The target is a bacterial four-helix bundle protein with this sequence: MTPSDTPSTIQAFTDLNVWKEGHKLVITVYRVTKSFPRTEVYSMVDQMRRSAASVTANIAEGFGRHTYKEKLQFYYLAQGSLVELKNFVLIARDVGYLAEVEFDQLQEQANLTHKLLQRFLQKTRSFLNPES

The starting binder is a 72-residue minibinder: SIELTPTQRFYLIAEIVLTLQEAAEEGATEDEILEMLREYRAKNPDLSDDFFAAVRNDPDYKKLMEQARRNQ

Predicted structure:
Amino acid sequence: MTPSDTPSTIQAFTDLNVWKEGHKLVITVYRVTKSFPRTEVYSMVDQMRRSAASVTANIAEGFGRHTYKEKLQFYYLAQGSLVELKNFVLIARDVGYLAEVEFDQLQEQANLTHKLLQRFLQKTRSFLNPES
Amino acid sequence: SIELTPTQRFYLIAEIVLTLQEAAEEGATEDEILEMLREYRAKNPDLSDDFFAAVRNDPDYKKLMEQARRNQ
């Protein structure tokens, strides 16, 4: 990935790399949870899918806010949802719902999304407090 | 020159810098980072010299260039 792939403007939240990697994470969660036991449909499957979708939803919400302070609040909520999802991924592995390759895929995508989100948070904070 | 709103400017600078940061972490050298910026600038002639000065003055840009120099 290079800046040459970055558009000349950022027009929508879908142009943000943190959103794109978060979206891949959402799709991966939907894919791997299809094989979970039916008894989990309204429990772990529901919770995992909601926490994953909340990551990208909160990024989108923050993008639409007018002030950097408001943006940060939503980006922090996105981070909270991502941590919640990471907790469920560990549970799902340890109760035997994830094959090793599925766990590795989820872990890698979640960690990448988290790294990007932390950097995105730090960048947003720097514009709120430019002299620091 | 294209006129960016403050929000558009913020996100564009952030996306460029974070993308270059990933490249440096993956082993891109300083010369490679500079070439990536030159290519982006060539594709986006409406972005001003002041915009690219802001990219180069960004604290995270300075940090990624330190990593890129270590990758030489």

The binder lays its first helix across target Phe63, Tyr68, Lys71 and the helical stretch from Lys115 to Phe127, while its second helix meets the target's N-terminal segment. All structures here are predictions, and every effect on binding is computed from them, not measured.

The first candidate changes Glu15 to Leu and Asp60 to Gln. Glu15 hydrogen-bonds to target Asn17, and Asp60 forms a salt bridge with target Lys123. With both applied, predicted binding is greatly reduced, and the starting design remains the current lead. No reliable pose emerges; either lost polar interaction could be responsible.

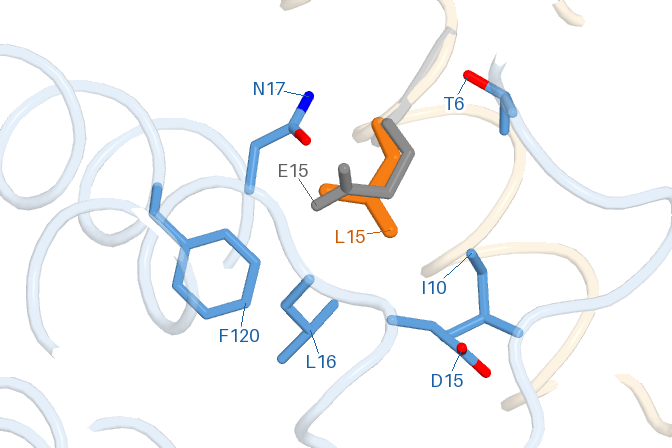
Glu15 to Leu, overlaid on the earlier pose near target Ile10, Leu16 and Asn17, with the old side chain gray, the new one orange and target residues blue. Here and below, any dashes link polar atoms that lie close in one sampled model; the discussion ignores those that don't recur across predictions.

Next come Ala14 to Ile and Gln21 to Met, at positions touching target Lys123 and Arg119 respectively. If both are made, the binder is expected to bind better, and this becomes the current lead. Ile14 adds contact with target Phe120, while Met21 stays against Arg119. Extra hydrophobic burial probably helps, though the two contributions cannot be separated.

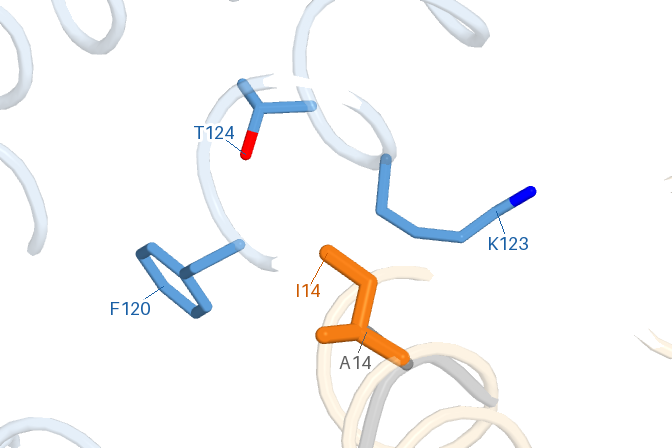
Ala14 to Ile beside target Phe120, Lys123 and Thr124.

Thr7 to Asn alters a first-helix residue with no consistent target contact. When it is introduced, modelled binding improves, so it is kept. Asn7 hydrogen-bonds to target Lys71, presumably because its amide reaches further than the threonine hydroxyl.

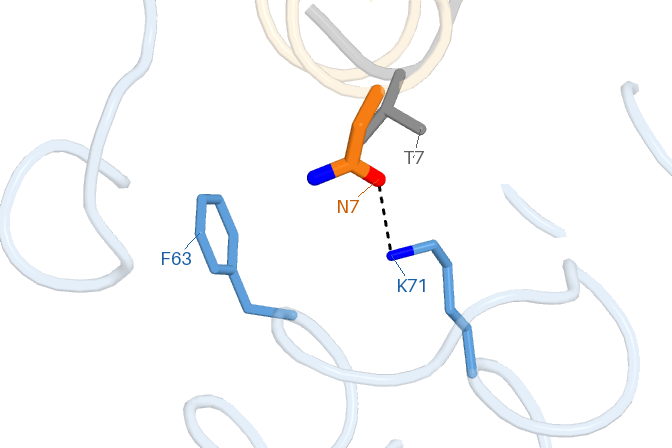
Thr7 to Asn near target Phe63 and Lys71.

Phe10 to Met replaces a ring resting against target Tyr68, Lys71, Thr124 and Phe127. The Met form is predicted to outperform the current lead and takes its place. It keeps all four partners, and binder Ile13 and Ile14 now reach target Phe127, although Asn7 loses its bond to Lys71. The flexible chain may let the helix settle closer.

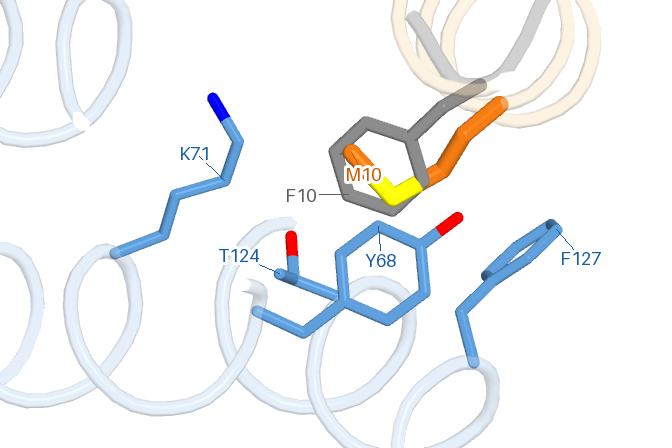
Phe10 to Met among target Tyr68, Lys71, Thr124 and Phe127.

Thr19 to Asp changes a residue lying against target Met1, Thr2 and Pro3. With it applied, computed binding is reduced, and Thr19 stays. Asp19 hydrogen-bonds to target Thr6 and Asn17 instead, while binder Leu20 and Tyr40 each lose a contact with the N-terminal segment. The new bonds apparently do not repay the lost packing.

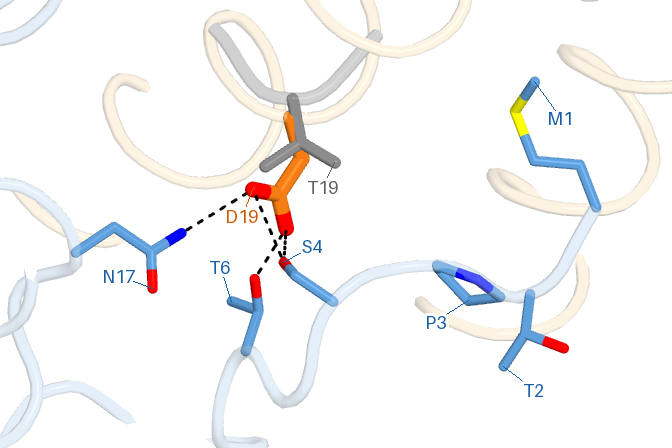
Thr19 to Asp near target Met1, Pro3, Thr6 and Asn17.

The next candidate pairs Gln8 to Val with Lys43 to His. Gln8 grazes target Ile10, and Lys43 rests on target Ser4. The binder is expected to bind about equally well, so neither is kept. Val8 brushes target Thr9 and Ile10, and His43 has no regular partner, suggesting that the original contacts are peripheral.

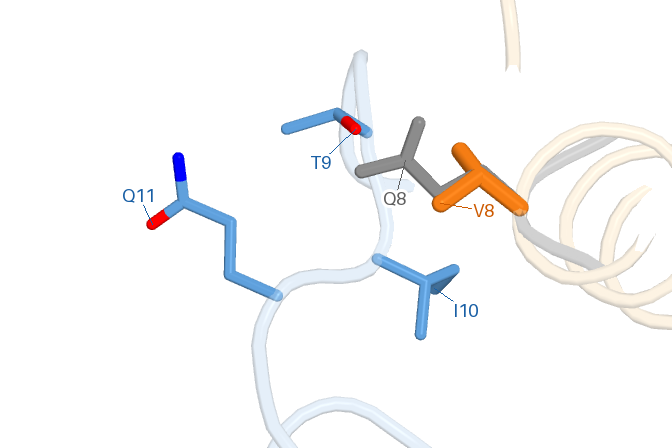
Gln8 to Val near target Thr9, Ile10 and Gln11.

Glu26 to Arg and Leu34 to Glu involve positions with no stable target contact. When both are introduced, predicted binding improves, and they join the current lead. Neither new side chain engages the target, so the contacts do not explain the gain.

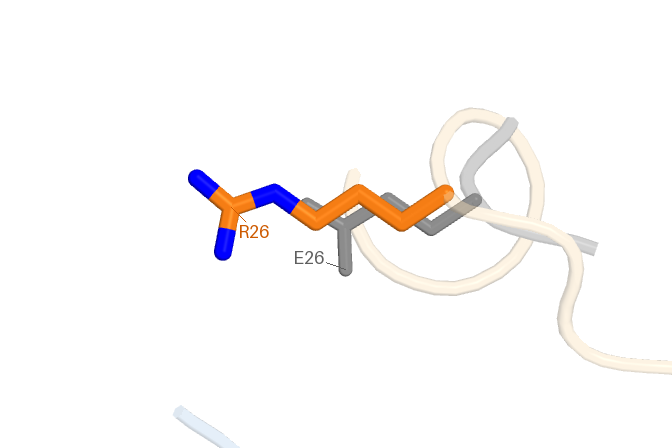
Glu26 to Arg, with no target residue close enough to draw.

Met10 to Val comes with Asp58 to Tyr. Met10 sits between target Tyr68 and Phe127, and Asp58 pairs with target Lys123. This form is predicted to perform far worse and is dropped. It has no trustworthy pose; the shorter side chain, the missing charge or both may be at fault.

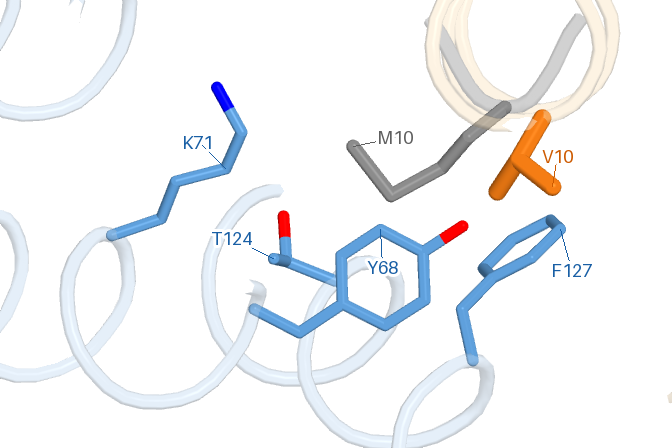
Met10 to Val, overlaid on the earlier pose among target Tyr68, Lys71, Thr124 and Phe127.

Ile14 to Leu is combined with Glu25 to Asp. Ile14 touches target Phe120, Lys123, Thr124 and Phe127, while Glu25 bridges to target Lys115 and Arg119. With these applied, modelled binding is reduced, and neither is retained. Asp25 keeps both salt bridges, but Leu14 and binder Met10 lose Thr124. Altered branching at 14 is a plausible, unisolated cause.

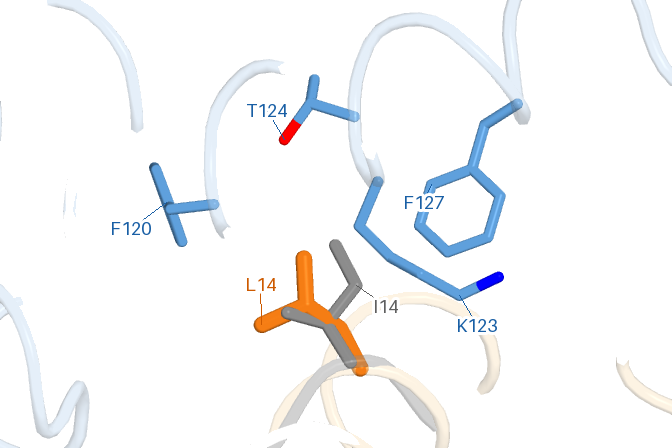
Ile14 to Leu against target Phe120, Lys123, Thr124 and Phe127.

Tyr11 to Asp accompanies Ile13 to Phe. Tyr11 contacts target Ile10, Leu16, Phe63 and Phe120 and hydrogen-bonds to Lys71 and Tyr75; Ile13 touches target Phe127. The binder is expected to bind worse, so both are discarded. The pose shifts, with Phe13 still on Phe127. Asp11 forms a salt bridge with Lys71 but loses Leu16, Phe120 and Tyr75, probably a poor exchange in so hydrophobic a pocket.

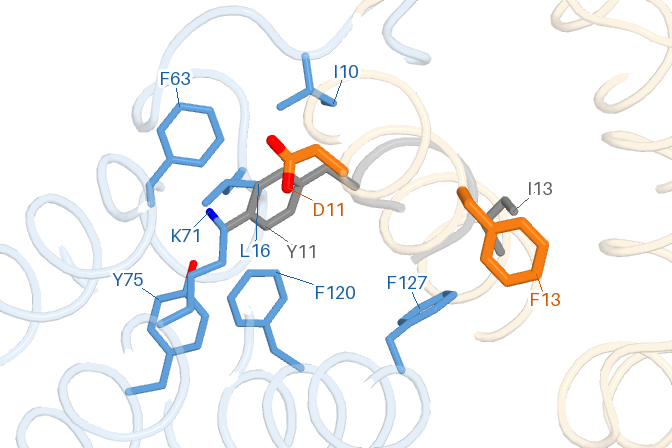
Tyr11 to Asp and Ile13 to Phe, with target Leu16, Phe63, Lys71, Tyr75, Phe120 and Phe127.

Glu15 to Tyr replaces a residue that touches target Ile10 and Leu16 and hydrogen-bonds to both the backbone and side chain of Asn17. When it is introduced, predicted binding is greatly weakened, and Glu15 stays. The ring turns toward target Thr6 and Pro7, keeping only the side-chain bond to Asn17. Since leucine cannot accept a backbone hydrogen bond either, the carboxylate looks important.

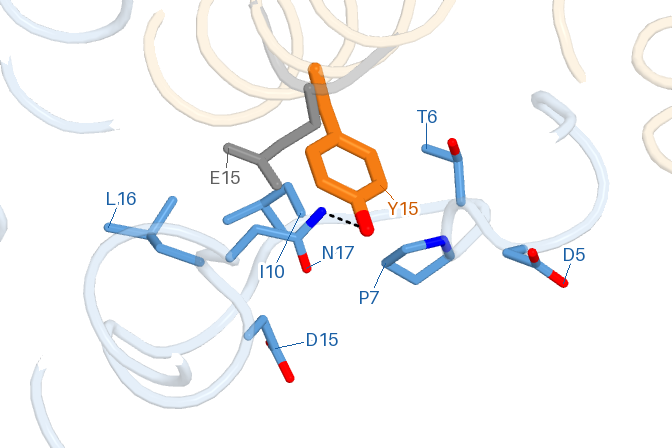
Glu15 to Tyr near target Thr6, Pro7, Ile10, Leu16 and Asn17.

Another candidate combines Asn7 to Gln with Met10 to Leu. In the current lead, Asn7 now hydrogen-bonds to the backbone of target His66, and Met10 retains its four partners. This form scores as a far worse binder in the prediction and is set aside. Gln7 bonds to target Lys71 and the Phe63 backbone, while Leu10 loses Lys71 and Thr124. Either change might unseat the helix.

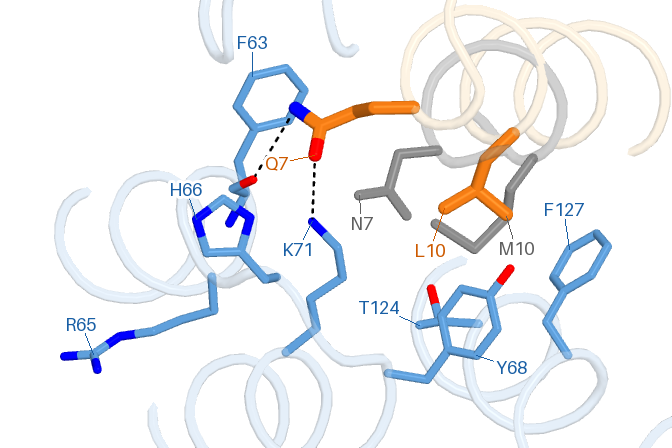
Met10 to Leu and Asn7 to Gln, with target Phe63, His66, Tyr68, Lys71, Thr124 and Phe127.

Gln8 to Tyr enlarges a residue that only skims target Ile10. With it applied, computed binding falls sharply, so Gln8 remains. Tyr8 meets target Ile10 and Gln11, but binder Asn7 loses His66 and Ile14 loses Thr124. As the smaller valine was tolerated, the ring may be levering the helix out of position.

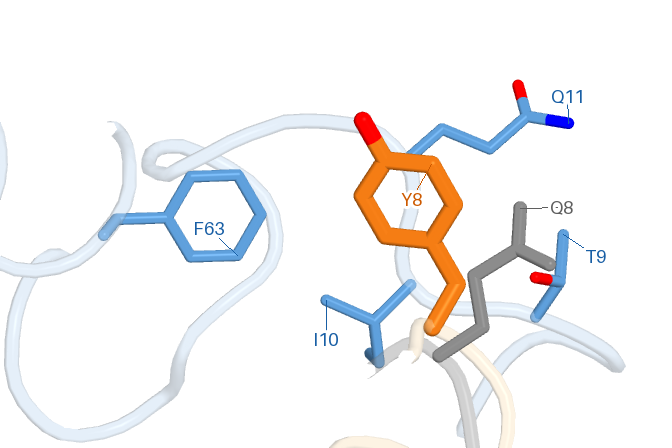
Gln8 to Tyr beside target Thr9, Ile10, Gln11 and Phe63.

Leu12 to Thr is paired with Tyr40 to Phe. Leu12 lies on target Ser8 and Ile10; Tyr40 touches target Pro3 and Thr6 and hydrogen-bonds to the Pro7 backbone. The binder should bind about equally well by prediction, and the current lead stands. In a shifted pose, Thr12 bonds to the Ile10 backbone and Phe40 rests on Pro7 and Ser8, perhaps offsetting the lost contacts.

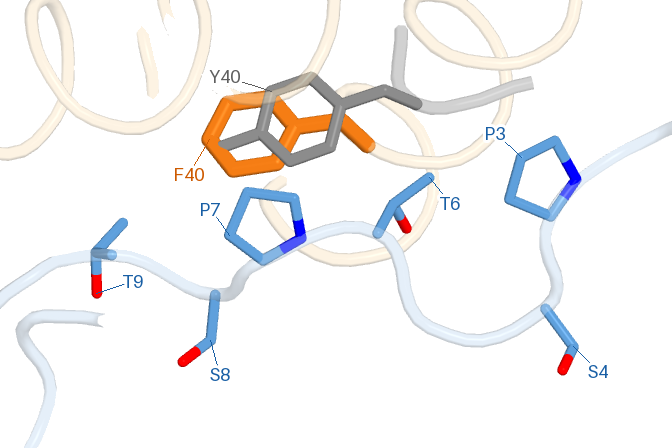
Tyr40 to Phe near target Pro3, Thr6, Pro7 and Ser8.

Glu39 to Ser shortens a second-helix residue in marginal contact with target Ser4. When it is introduced, modelled binding is essentially unchanged, and it is not adopted. Ser39 makes no lasting contact, so this edge position seems to contribute little.

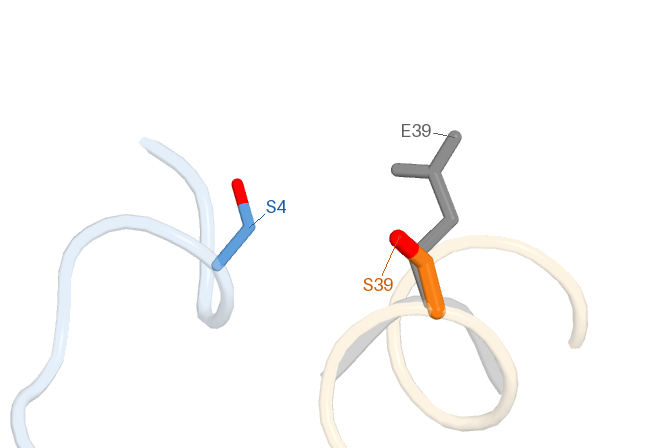
Glu39 to Ser near target Ser4.

Tyr40 to Asp comes with Leu47 to Met. Tyr40 supports the target's N-terminal segment, and Leu47, in a loop, grazes target Ser8. This form is predicted to do far worse and is rejected. Neither new residue holds the target, and binder Leu12 loses Ser8 and Ile10. Given that Phe40 was tolerated, removal of the ring is the likelier cause.

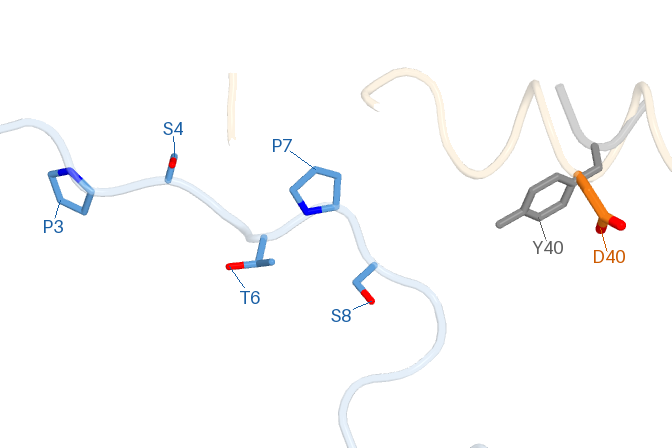
Tyr40 to Asp near target Pro3, Thr6, Pro7 and Ser8.

Ile14 to Phe puts a ring where isoleucine contacts target Phe120, Lys123, Thr124 and Phe127. With it applied, predicted binding is much reduced, and Ile14 stays. Phe14 reaches target Arg119 but gives up Thr124 and Phe127, and binder Met10 loses contacts too. The ring is probably too bulky here.

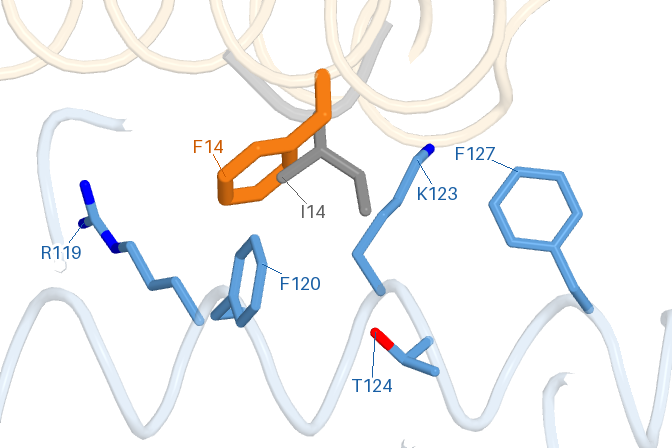
Ile14 to Phe among target Arg119, Phe120, Lys123, Thr124 and Phe127.

Leu18 to Glu changes a residue lying against target Arg119 and Phe120. If it is made, the binder is expected to bind far worse, so Leu18 is kept. Glu18 touches only target Leu116 and forms no salt bridge with Arg119. The spot seems to need a nonpolar cover despite the nearby charge.

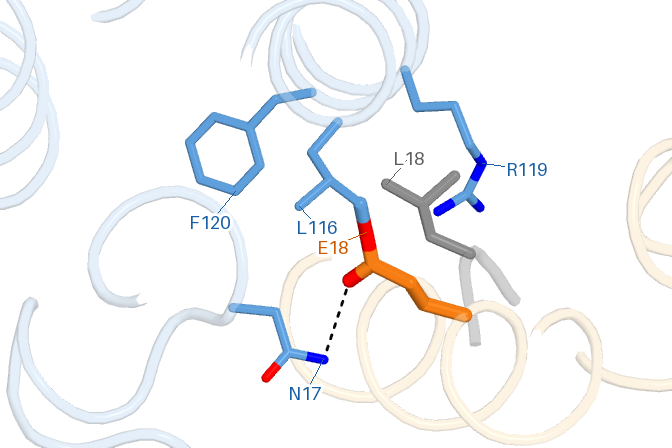
Leu18 to Glu near target Leu116, Arg119 and Phe120.

Asn7 to Gln now accompanies Met10 to Phe, at positions that contact the target's His66 backbone and its Tyr68, Lys71, Thr124 and Phe127 patch respectively. When both are introduced, modelled binding weakens, and the current lead holds. Gln7 again bonds to target Phe63 and Lys71, while Phe10 misses Lys71 and binder Ile14 loses Thr124 and Phe127. This fits the earlier preference for methionine, though Gln7 may contribute.

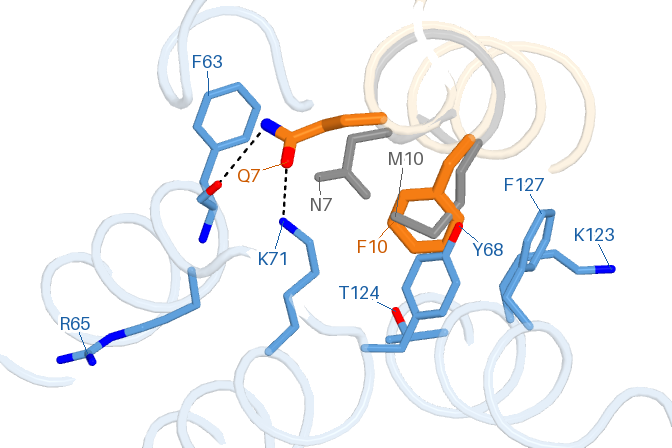
Met10 to Phe and Asn7 to Gln, with target Phe63, Tyr68, Lys71, Thr124 and Phe127.

The best design overall carries Asn7, Met10, Ile14, Met21, Arg26 and Glu34. It has a confidently modelled interface and is predicted to bind far better than the start: SIELTPNQRMYLIIEIVLTLMEAAERGATEDEIEEMLREYRAKNPDLSDDFFAAVRNDPDYKKLMEQARRNQ

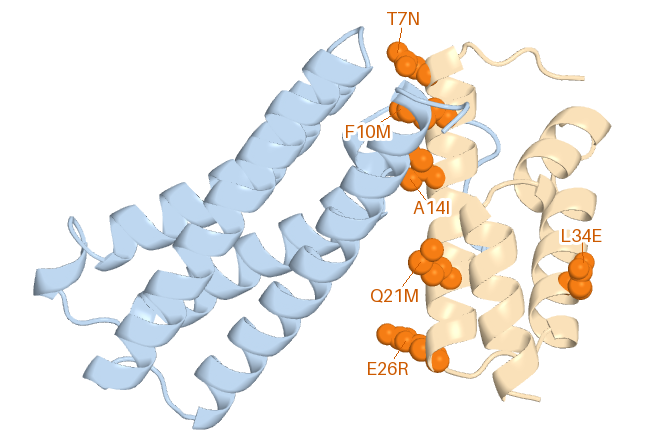
The final complex, with the target pale blue, the binder pale orange and side chains that differ from the start as orange spheres.

The predictions favor a closely fitted, largely hydrophobic face on the binder's first helix. They prefer flexible Met10 between target Tyr68 and Phe127, branched Ile14 over Phe120 and Thr124, aromatic Tyr11 by Phe63 and Tyr75, and nonpolar Leu18 against Arg119 and Phe120. Around this core, they favor Glu15 bonding to target Asn17, Asn7 reaching the His66 backbone, and Thr19 and a ring at 40 holding the target's N-terminal segment. Binder Glu25, Asp58 and Asp60 complement target Lys115, Arg119 and Lys123, though none was tested alone, and binder positions 39 and 43 look tolerant. The models argue against rings at binder positions 8, 14 and 15, and against acidic residues at 18 and 19 and probably at 11 and 40, where they cost existing packing.